# Exploring a nanobody interface with MntR

The starting design is a 120-residue nanobody directed at the transcriptional regulator MntR from Eubacteriales.

Target sequence: MKKLSPSLEDYLETIHILEQQGPVHVTDIANELGLSKPSVNRAVKTLAQDGLCDHEPYGTIRLTEEGSHIASEVLFRHVTIKGFLIQQLGISEKVAEEDACRMEHVVSAETMEKLIAYIKKSQDQ

Starting nanobody: QLQLVETGGGLVKPGGSLRLSCVVSGFNIIKYWMAWVRQAPGKELEWVSDILVVGQIIYYADSVKGRFTISTDNAKNTLYLQMSSLKPEDTAVYYCARTYGRGSLEFSYWGQGTQVTVSS

Predicted structure:
């Protein structure tokens, strides 16, 4: 099982979201994450070496099928954790967003499975 | 700034079909649960269908299963409801909404609605 660093997962998630609205360039990623262009270029090169994104003509960055799958999994964890914090624990949206952003990178697959099962059981009551 | 705009409602005969659209601005639907809900005249709000867009996890109310299909066009940030085999009891104002989970009637945002009328 391939495990990416939390920062690389943030890049994948960000590119995935931006791609929904149009072509993605280093500047778009840099602006969204508040990072320098050299840092973004380094991260994109690492992702490309791992087969998770490609450089397209005119500097467009595009996730591969594998990259999109991983990004979708990260985003799914985010949305699921945030929903749990708000609906099950009554956490405010601002705090839940901040906590979900951190938790999405560190929560194991087993924990996510149990969490999803718990949420489904609670909603069925 | 945040806006959900439903269109596609109208008058249709029983057995007919309609496709509702919800164009979303101000947030990216891929990050959320999105739902269709409806309210018939004099009735309480009824959950129809929802989708967790990123995972394409879809649920339907029993009353619409096999007849309605929820979908998205993420490039257009748009939610759809394809309605088939329409019945008079489907007559309602249909709303699209951003929610926090399956079957929830707690919405962070919802639109102004579009009228669907099914009659002979």
């Amino acid at each position: 099982m391939k495990k990416l660093s939390p920062s690389l997962e943030d890049y994948l998630e960000t590119i995935h979201i931006l791609e929904q609205q149009g072509p993605v360039h280093v500047t778009d990623i840099a602006n969204e994450l508040g990072l320098s262009k050299p840092s973004v270029n380094r991260a994109v090169k690492t992702l490309a070496q791992d087969g998770l994104c490609d450089h397209e003509p005119y500097g467009t960055i595009r996730l591969t099928e594998e990259g999109s799958h991983i990004a979708s999994e990260v985003l799914f964890r985010h949305v699921t954790i945030k929903g749990f914090l708000i609906q099950q624990l009554g956490i405010s949206e601002k705090v839940a967003e901040e906590d979900a952003c951190r938790m999405e990178h560190v929560v194991s697959a087993e924990t996510m499975e149990k969490l999803i099962a718990y949420i489904k059981k609670s909603q069925d009551q | 700034q945040l806006q959900l705009v439903e269109t596609g409602g109208g008058l249709v005969k029983p057995g007919g079909s309609l496709r509702l659209s919800c164009v979303v601005s101000g947030f990216n639907i891929i990050k959320y649960w999105m739902a269709w809900v409806r309210q018939a005249p004099g009735k309480e709000l009824e959950w129809v269908s929802d989708i967790l867009v990123v995972g394409q996890i879809i649920y339907y109310a029993d009353s619409v299963k096999g007849r309605f299909t929820i979908s998205t066009d993420n490039a257009k940030n748009t939610l759809y409801l394809q309605m088939s085999s329409l019945k008079p009891e489907d007559t309602a104002v249909y709303y699209c909404a951003r929610t926090y989970g399956r079957g929830s009637l707690e919405f962070s945002y919802w639109g102004q609605g579009t009228q669907v009328t099914v009659s002979s």

All structures and binding outcomes here are computational estimates, and none has been measured. Residues are numbered sequentially along each chain, not by an antibody scheme.

In CDR1, N28, I30 and K31 gather around target I17, with I30 also reaching Q20. In CDR2, L52, V54 and I57 cover a largely hydrophobic helical patch formed by target S72, L75, F76 and V79. In CDR3, Y100 rests against target I86 and Q87 and hydrogen-bonds to E93, while R98 and R102 form salt bridges with target E93 and D124, respectively. Each variant is compared with its parent, the best design so far.

## 1. V54→P

With V54→P in CDR2, computed binding is essentially unchanged. Proline keeps valine's contacts with target L75 and F76 but gives up S72, suggesting that either compact nonpolar residue suits the patch. The parent keeps V54.

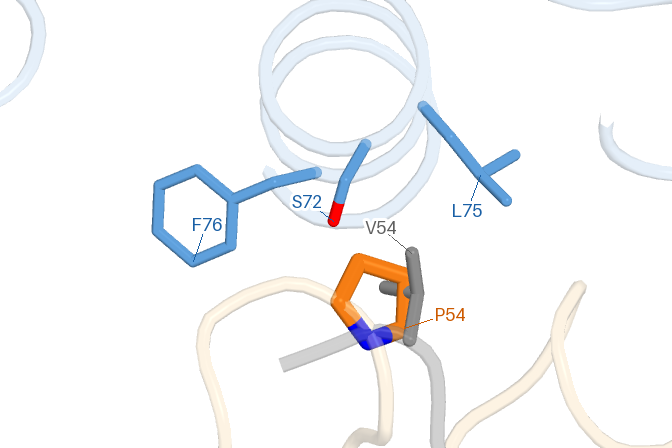
V54→P, with the old side chain in gray, the new one in orange, and target S72, L75 and F76 in blue. In every panel, a dashed line is a polar contact in that particular model; the text follows the consensus of the predictions, so the two can differ.

## 2. I30→L and L52→N

The variant carrying I30→L and L52→N is predicted to bind more tightly. L30 stays against target Q20 and trades I17 for L75. N52 keeps target F76, loses V79 and uses its amide to hydrogen-bond to T80. Elsewhere, binder R102 meets target Q123 and binder Y100 leaves target Q87. Either substitution could account for the gain, and both enter the new parent.

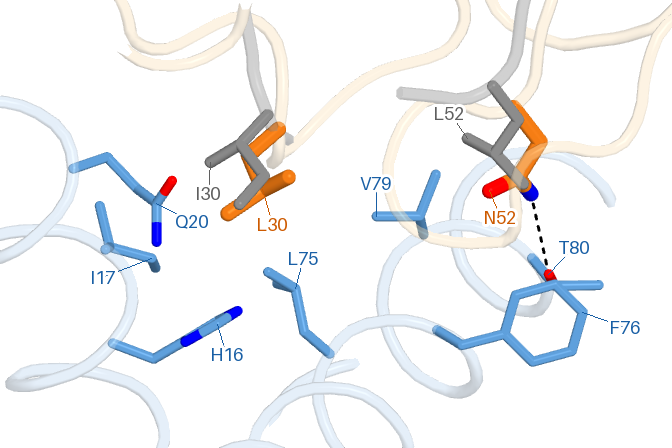
I30→L and L52→N among target I17, Q20, L75, F76, V79 and T80.

## 3. N28→S and I57→L

Predicted affinity rises with N28→S and I57→L. The shorter S28 loses asparagine's hydrogen bond to the backbone of target I17 and only grazes that residue, while L57 lies against target F76 as isoleucine does. Binder Y100 regains target Q87, but the contacts offer no clear explanation for the improvement. Both substitutions are carried forward.

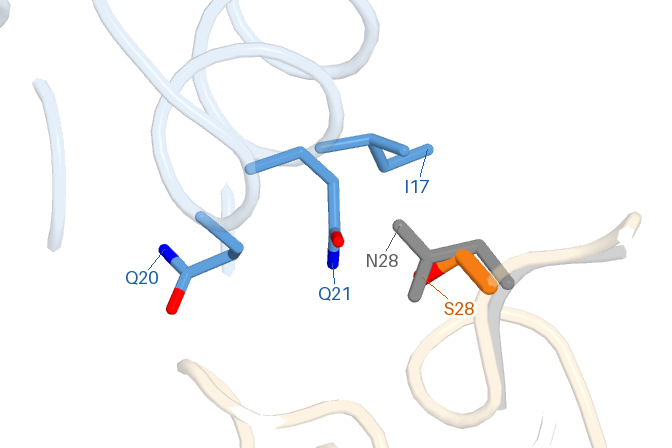
N28→S beside target I17, Q20 and Q21.

## 4. W33→M and Y59→W

Combining W33→M with Y59→W sends computed binding sharply down. Before and after, binder position 33 only brushes target V79, and position 59 target K120. Binder R102 exchanges a hydrogen bond to the backbone of target K120 for one to Q123. These small changes hardly explain so large a loss, and the parent stands.

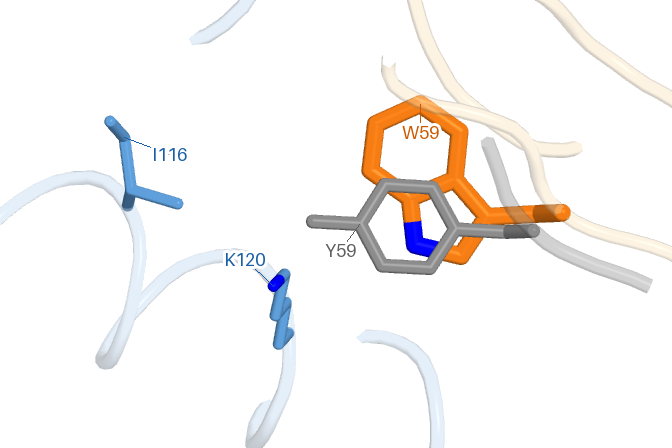
Y59→W near target I116 and K120.

## 5. G55→V and R98→W

With G55→V and R98→W, the nanobody is predicted to bind far more weakly. In the parent model, G55 has only marginal contact with target F76, as does R98 with target E93. The variant cannot be placed reliably on MntR. Lost glycine flexibility or the exchange of a charge for a bulky ring could be responsible. Neither substitution is kept.

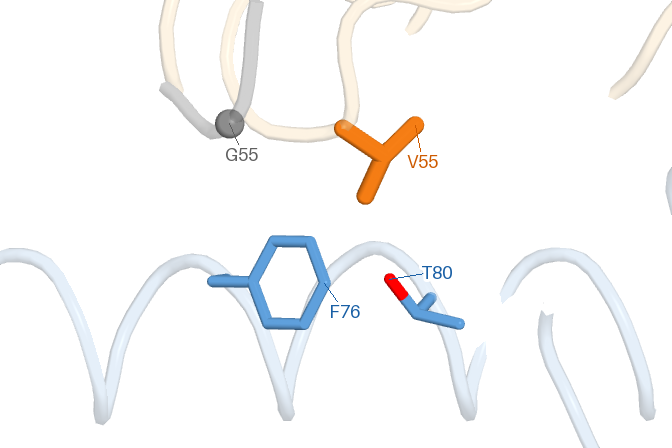
G55→V with target F76 and T80.

## 6. G101→R and S104→G

Predicted affinity falls steeply for the CDR3 pair G101→R and S104→G. The parent's G101 skims target Q87 and Q123, and its S104 hydrogen-bonds to target Q87. Glycine lacks serine's hydroxyl, and arginine adds bulk and charge, but without a dependable model of the complex the cause stays open. The pair is dropped.

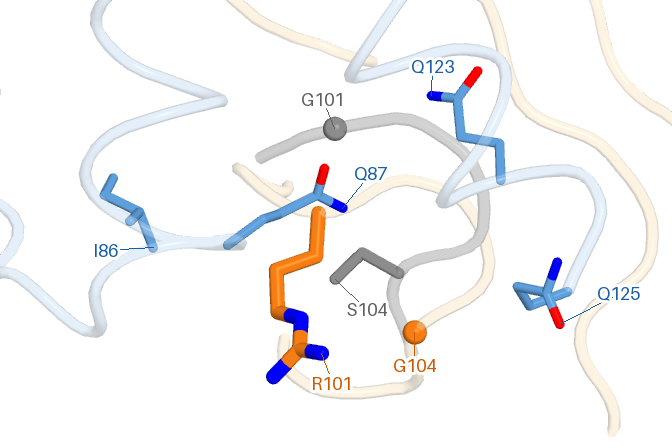
G101→R and S104→G near target I86, Q87, Q123 and Q125.

## 7. Y32→M

Computed binding goes down with Y32→M in CDR1. Both side chains make only glancing contact with target V79. However, binder Y100 loses target Q87, and binder R102 loses its hydrogen bond to the backbone of target K120, so the tyrosine may help position CDR3. Y32 stays.

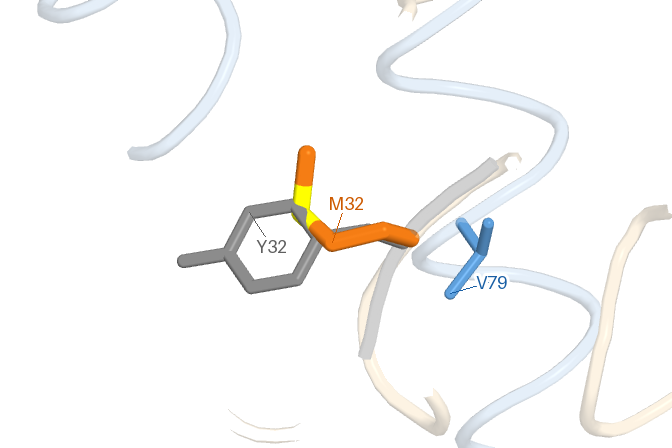
Y32→M next to target V79.

## 8. G101→W

The G101→W variant is predicted to bind far more tightly. Where glycine scarcely reaches target Q87 and Q123, the indole lies against G83, F84, Q87 and Q88 on one target helix and Y118 and I119 on another. Binder W33 and Y59 also gain contact with target I119, and binder R102 hydrogen-bonds to its backbone.

Target G83 has no side chain, which plausibly leaves room for a broad ring to bury nonpolar surface between the helices. The gain traces to this single substitution, and the variant becomes the parent.

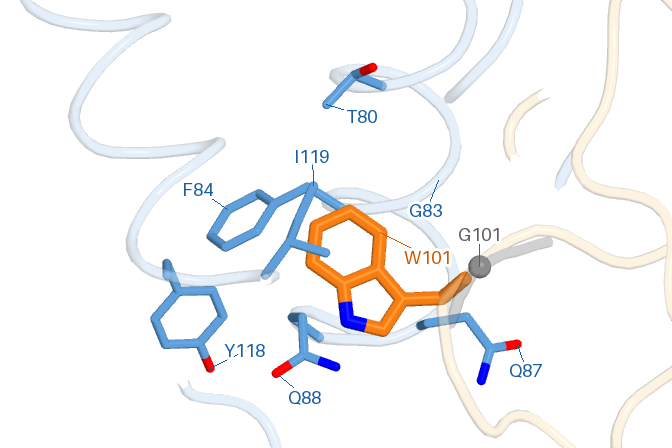
G101→W among target G83, F84, Q87, Q88, Y118 and I119.

## 9. N52→M

N52→M leaves predicted affinity about level. Methionine retains target F76 and replaces the hydrogen bond to T80 with close contact to V79 and T80, while binder V54 also reaches target V79. The added nonpolar contact may offset the lost polar one. The parent retains N52.

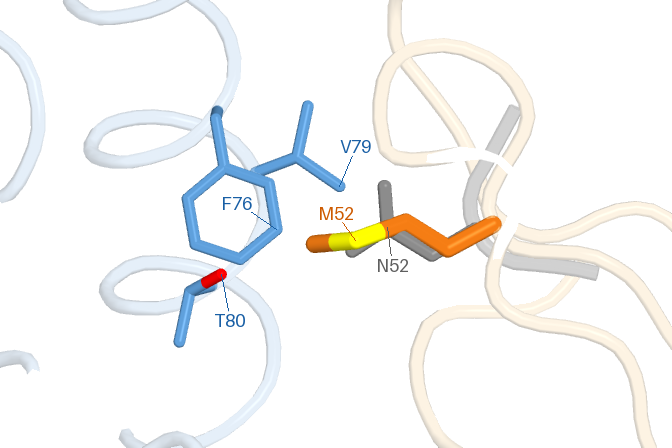
N52→M beside target F76, V79 and T80.

## 10. R102→N

Computed binding holds roughly steady with R102→N. Arginine's hydrogen bonds to the backbone of target I119 and K120 disappear, but asparagine still touches I119 and both contacts and hydrogen-bonds to Q123. One polar attachment seems able to replace another. The parent is unchanged.

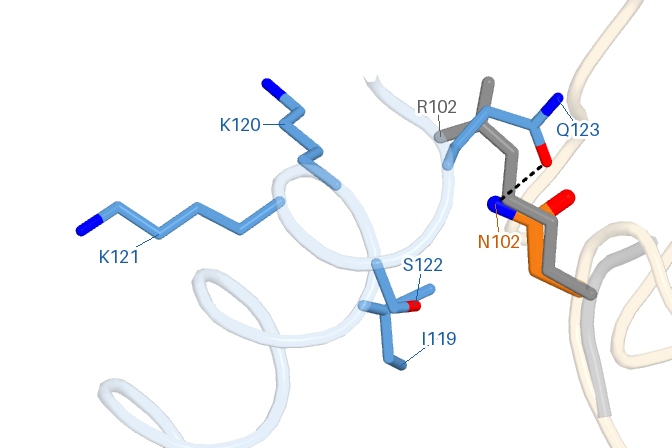
R102→N alongside target I119, K120 and Q123.

## 11. W101→F and S108→D

Together, W101→F and S108→D make predicted affinity fall sharply. Of tryptophan's partners, the smaller ring keeps only target G83 and Q87. Binder position 108 goes from faint contact with target E93 to no consistent contact. Binder W33 loses target I119 and binder N52 its hydrogen bond to target T80, although new contacts form at target I17 and Q20.

Poorer filling between the helices is a plausible cause, but an aspartate near the acidic E93 could also contribute. Both substitutions are discarded.

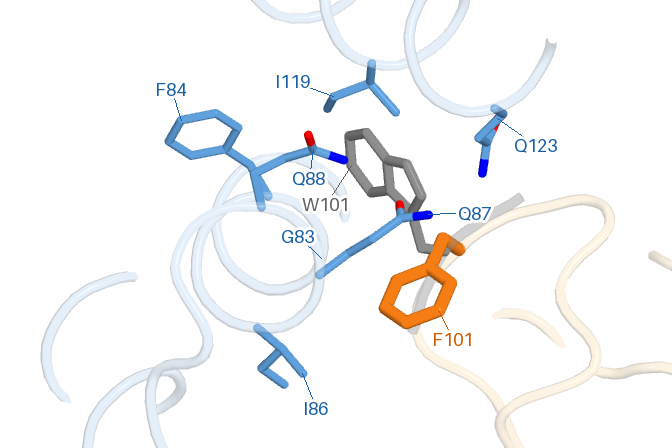
W101→F among target G83, F84, Q87, Q88 and I119.

## 12. R102→W

With R102→W, the design is predicted to bind much more weakly. Tryptophan lies along target I119, K120 and Q123 but does not reproduce arginine's hydrogen bonds to the backbone. Binder W33 and Y59 lose target I119, and binder W101 loses target Q88, suggesting that the rigid ring unsettles its neighbors. R102 remains.

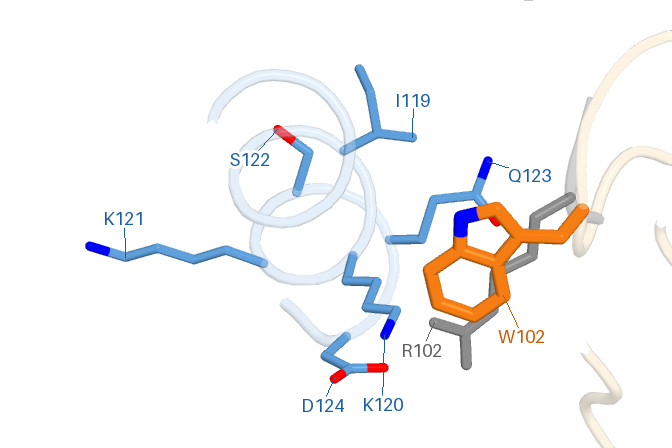
R102→W beside the target segment from I119 to D124.

## 13. R102→Y

R102→Y brings computed binding down. Tyrosine contacts target I119, S122 and Q123 and hydrogen-bonds to S122, in place of arginine's bonds to the I119 and K120 backbone. Meanwhile, binder W33 loses target I119 and binder W101 loses target Y118. As with tryptophan, a ring here appears to cost neighboring contacts, and it is not adopted.

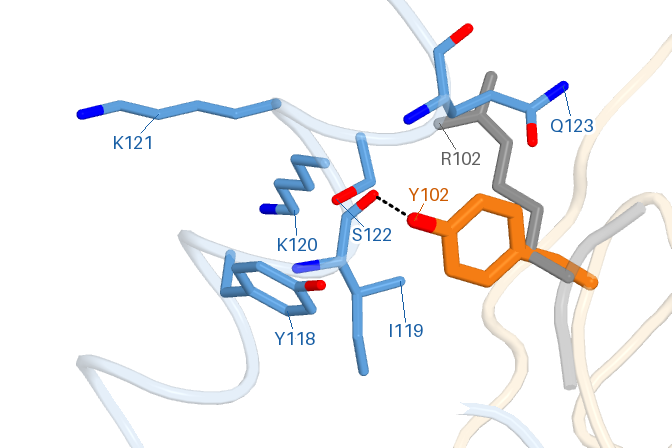
R102→Y beside the target segment from Y118 to Q123.

## 14. N52→Y and W101→S

A large fall in predicted affinity follows N52→Y and W101→S. Serine replaces the indole's broad contact with a hydrogen bond to target Q123. Y52 loses the bond to target T80, instead bonding to the L75 backbone and touching L75, F76 and V79. The nanobody shifts, with its V54 trading close contact at target S72 and F76 for backbone hydrogen bonds to H16 and S72. Losing the indole may free it to slide, though the larger Y52 could also push it. The parent stands.

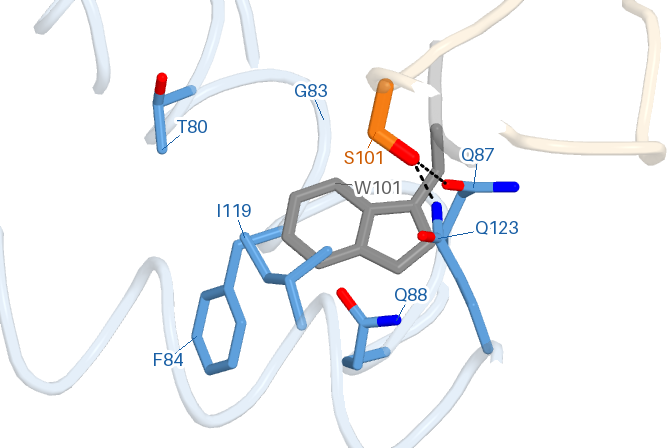
W101→S with target G83, F84, Q87, Q88, I119 and Q123.

## 15. Y32→L

The Y32→L variant is predicted to bind more weakly. Tyrosine sits at the fringe of target V79, K82 and E93, whereas leucine grazes only V79. Binder R98 now lies close to target K82, bringing positive charges together. Taken with the methionine result, this suggests that Y32 supports CDR3 in a way these nonaromatic residues cannot. Y32 is kept.

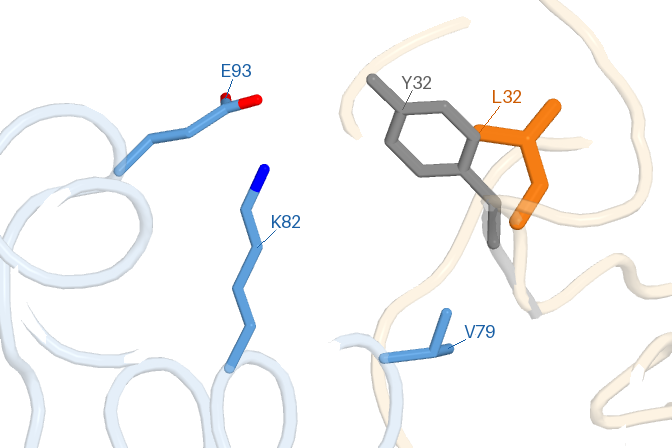
Y32→L near target V79, K82 and E93.

## 16. W33→H and S104→Y

Computed binding goes far down with W33→H and S104→Y. In the parent, W33 rests on target I119 and S104 hydrogen-bonds to target Q87, but the variant yields no trustworthy bound arrangement. Histidine offers less nonpolar surface and tyrosine needs more room, so either could be at fault. Neither is carried forward.

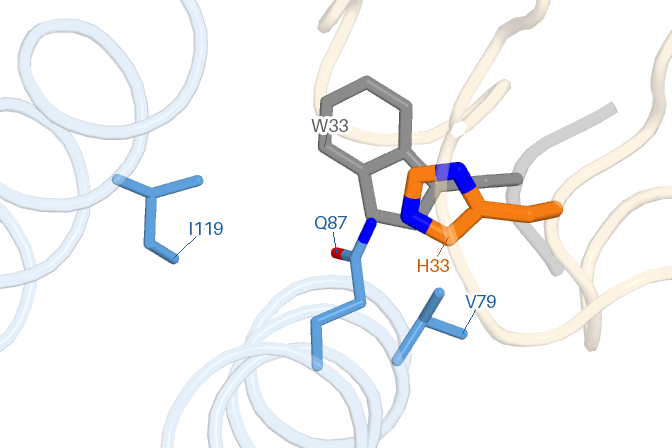
W33→H with target V79, Q87 and I119.

## The resulting design

The best design is variant 8, which carries N28→S, I30→L, L52→N, I57→L and G101→W. It is predicted to bind far more tightly than the starting nanobody, with a confidently modelled interface.

Final sequence: QLQLVETGGGLVKPGGSLRLSCVVSGFSILKYWMAWVRQAPGKELEWVSDINVVGQLIYYADSVKGRFTISTDNAKNTLYLQMSSLKPEDTAVYYCARTYWRGSLEFSYWGQGTQVTVSS

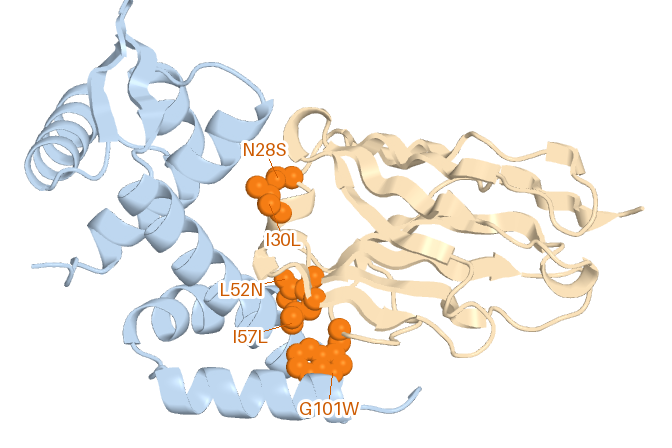
The whole final complex, with MntR in pale blue, the nanobody in pale orange and the side chains that differ from the start as orange spheres.

## What MntR wants from a binder

The predictions most clearly favor tryptophan at binder position 101, spanning the target helices around G83 and I119. Around it, binder W33 and Y59 cover target I119, R98 and Y100 offer a charge and a hydrogen bond to target E93, and S104 hydrogen-bonds to target Q87. None of these surrounding positions is varied alone, so their individual importance is uncertain.

At the target's F76 patch, the favored design uses aliphatic side chains at binder positions 54 and 57, with proline tolerated at 54. Position 52 accepts either hydrogen-bonding asparagine or nonpolar methionine. Binder L30 and K31 extend the interface to target Q20 and I17. Position 102 does best with a polar, nonaromatic side chain, arginine or asparagine, that hydrogen-bonds near the target's C-terminus.

The predictions disfavor tryptophan or tyrosine at binder position 102, and methionine or leucine in place of Y32, despite its slight direct contact. They also argue for caution in replacing binder W33, S104 or W101, since every paired substitution that removes one of them sharply lowers computed binding.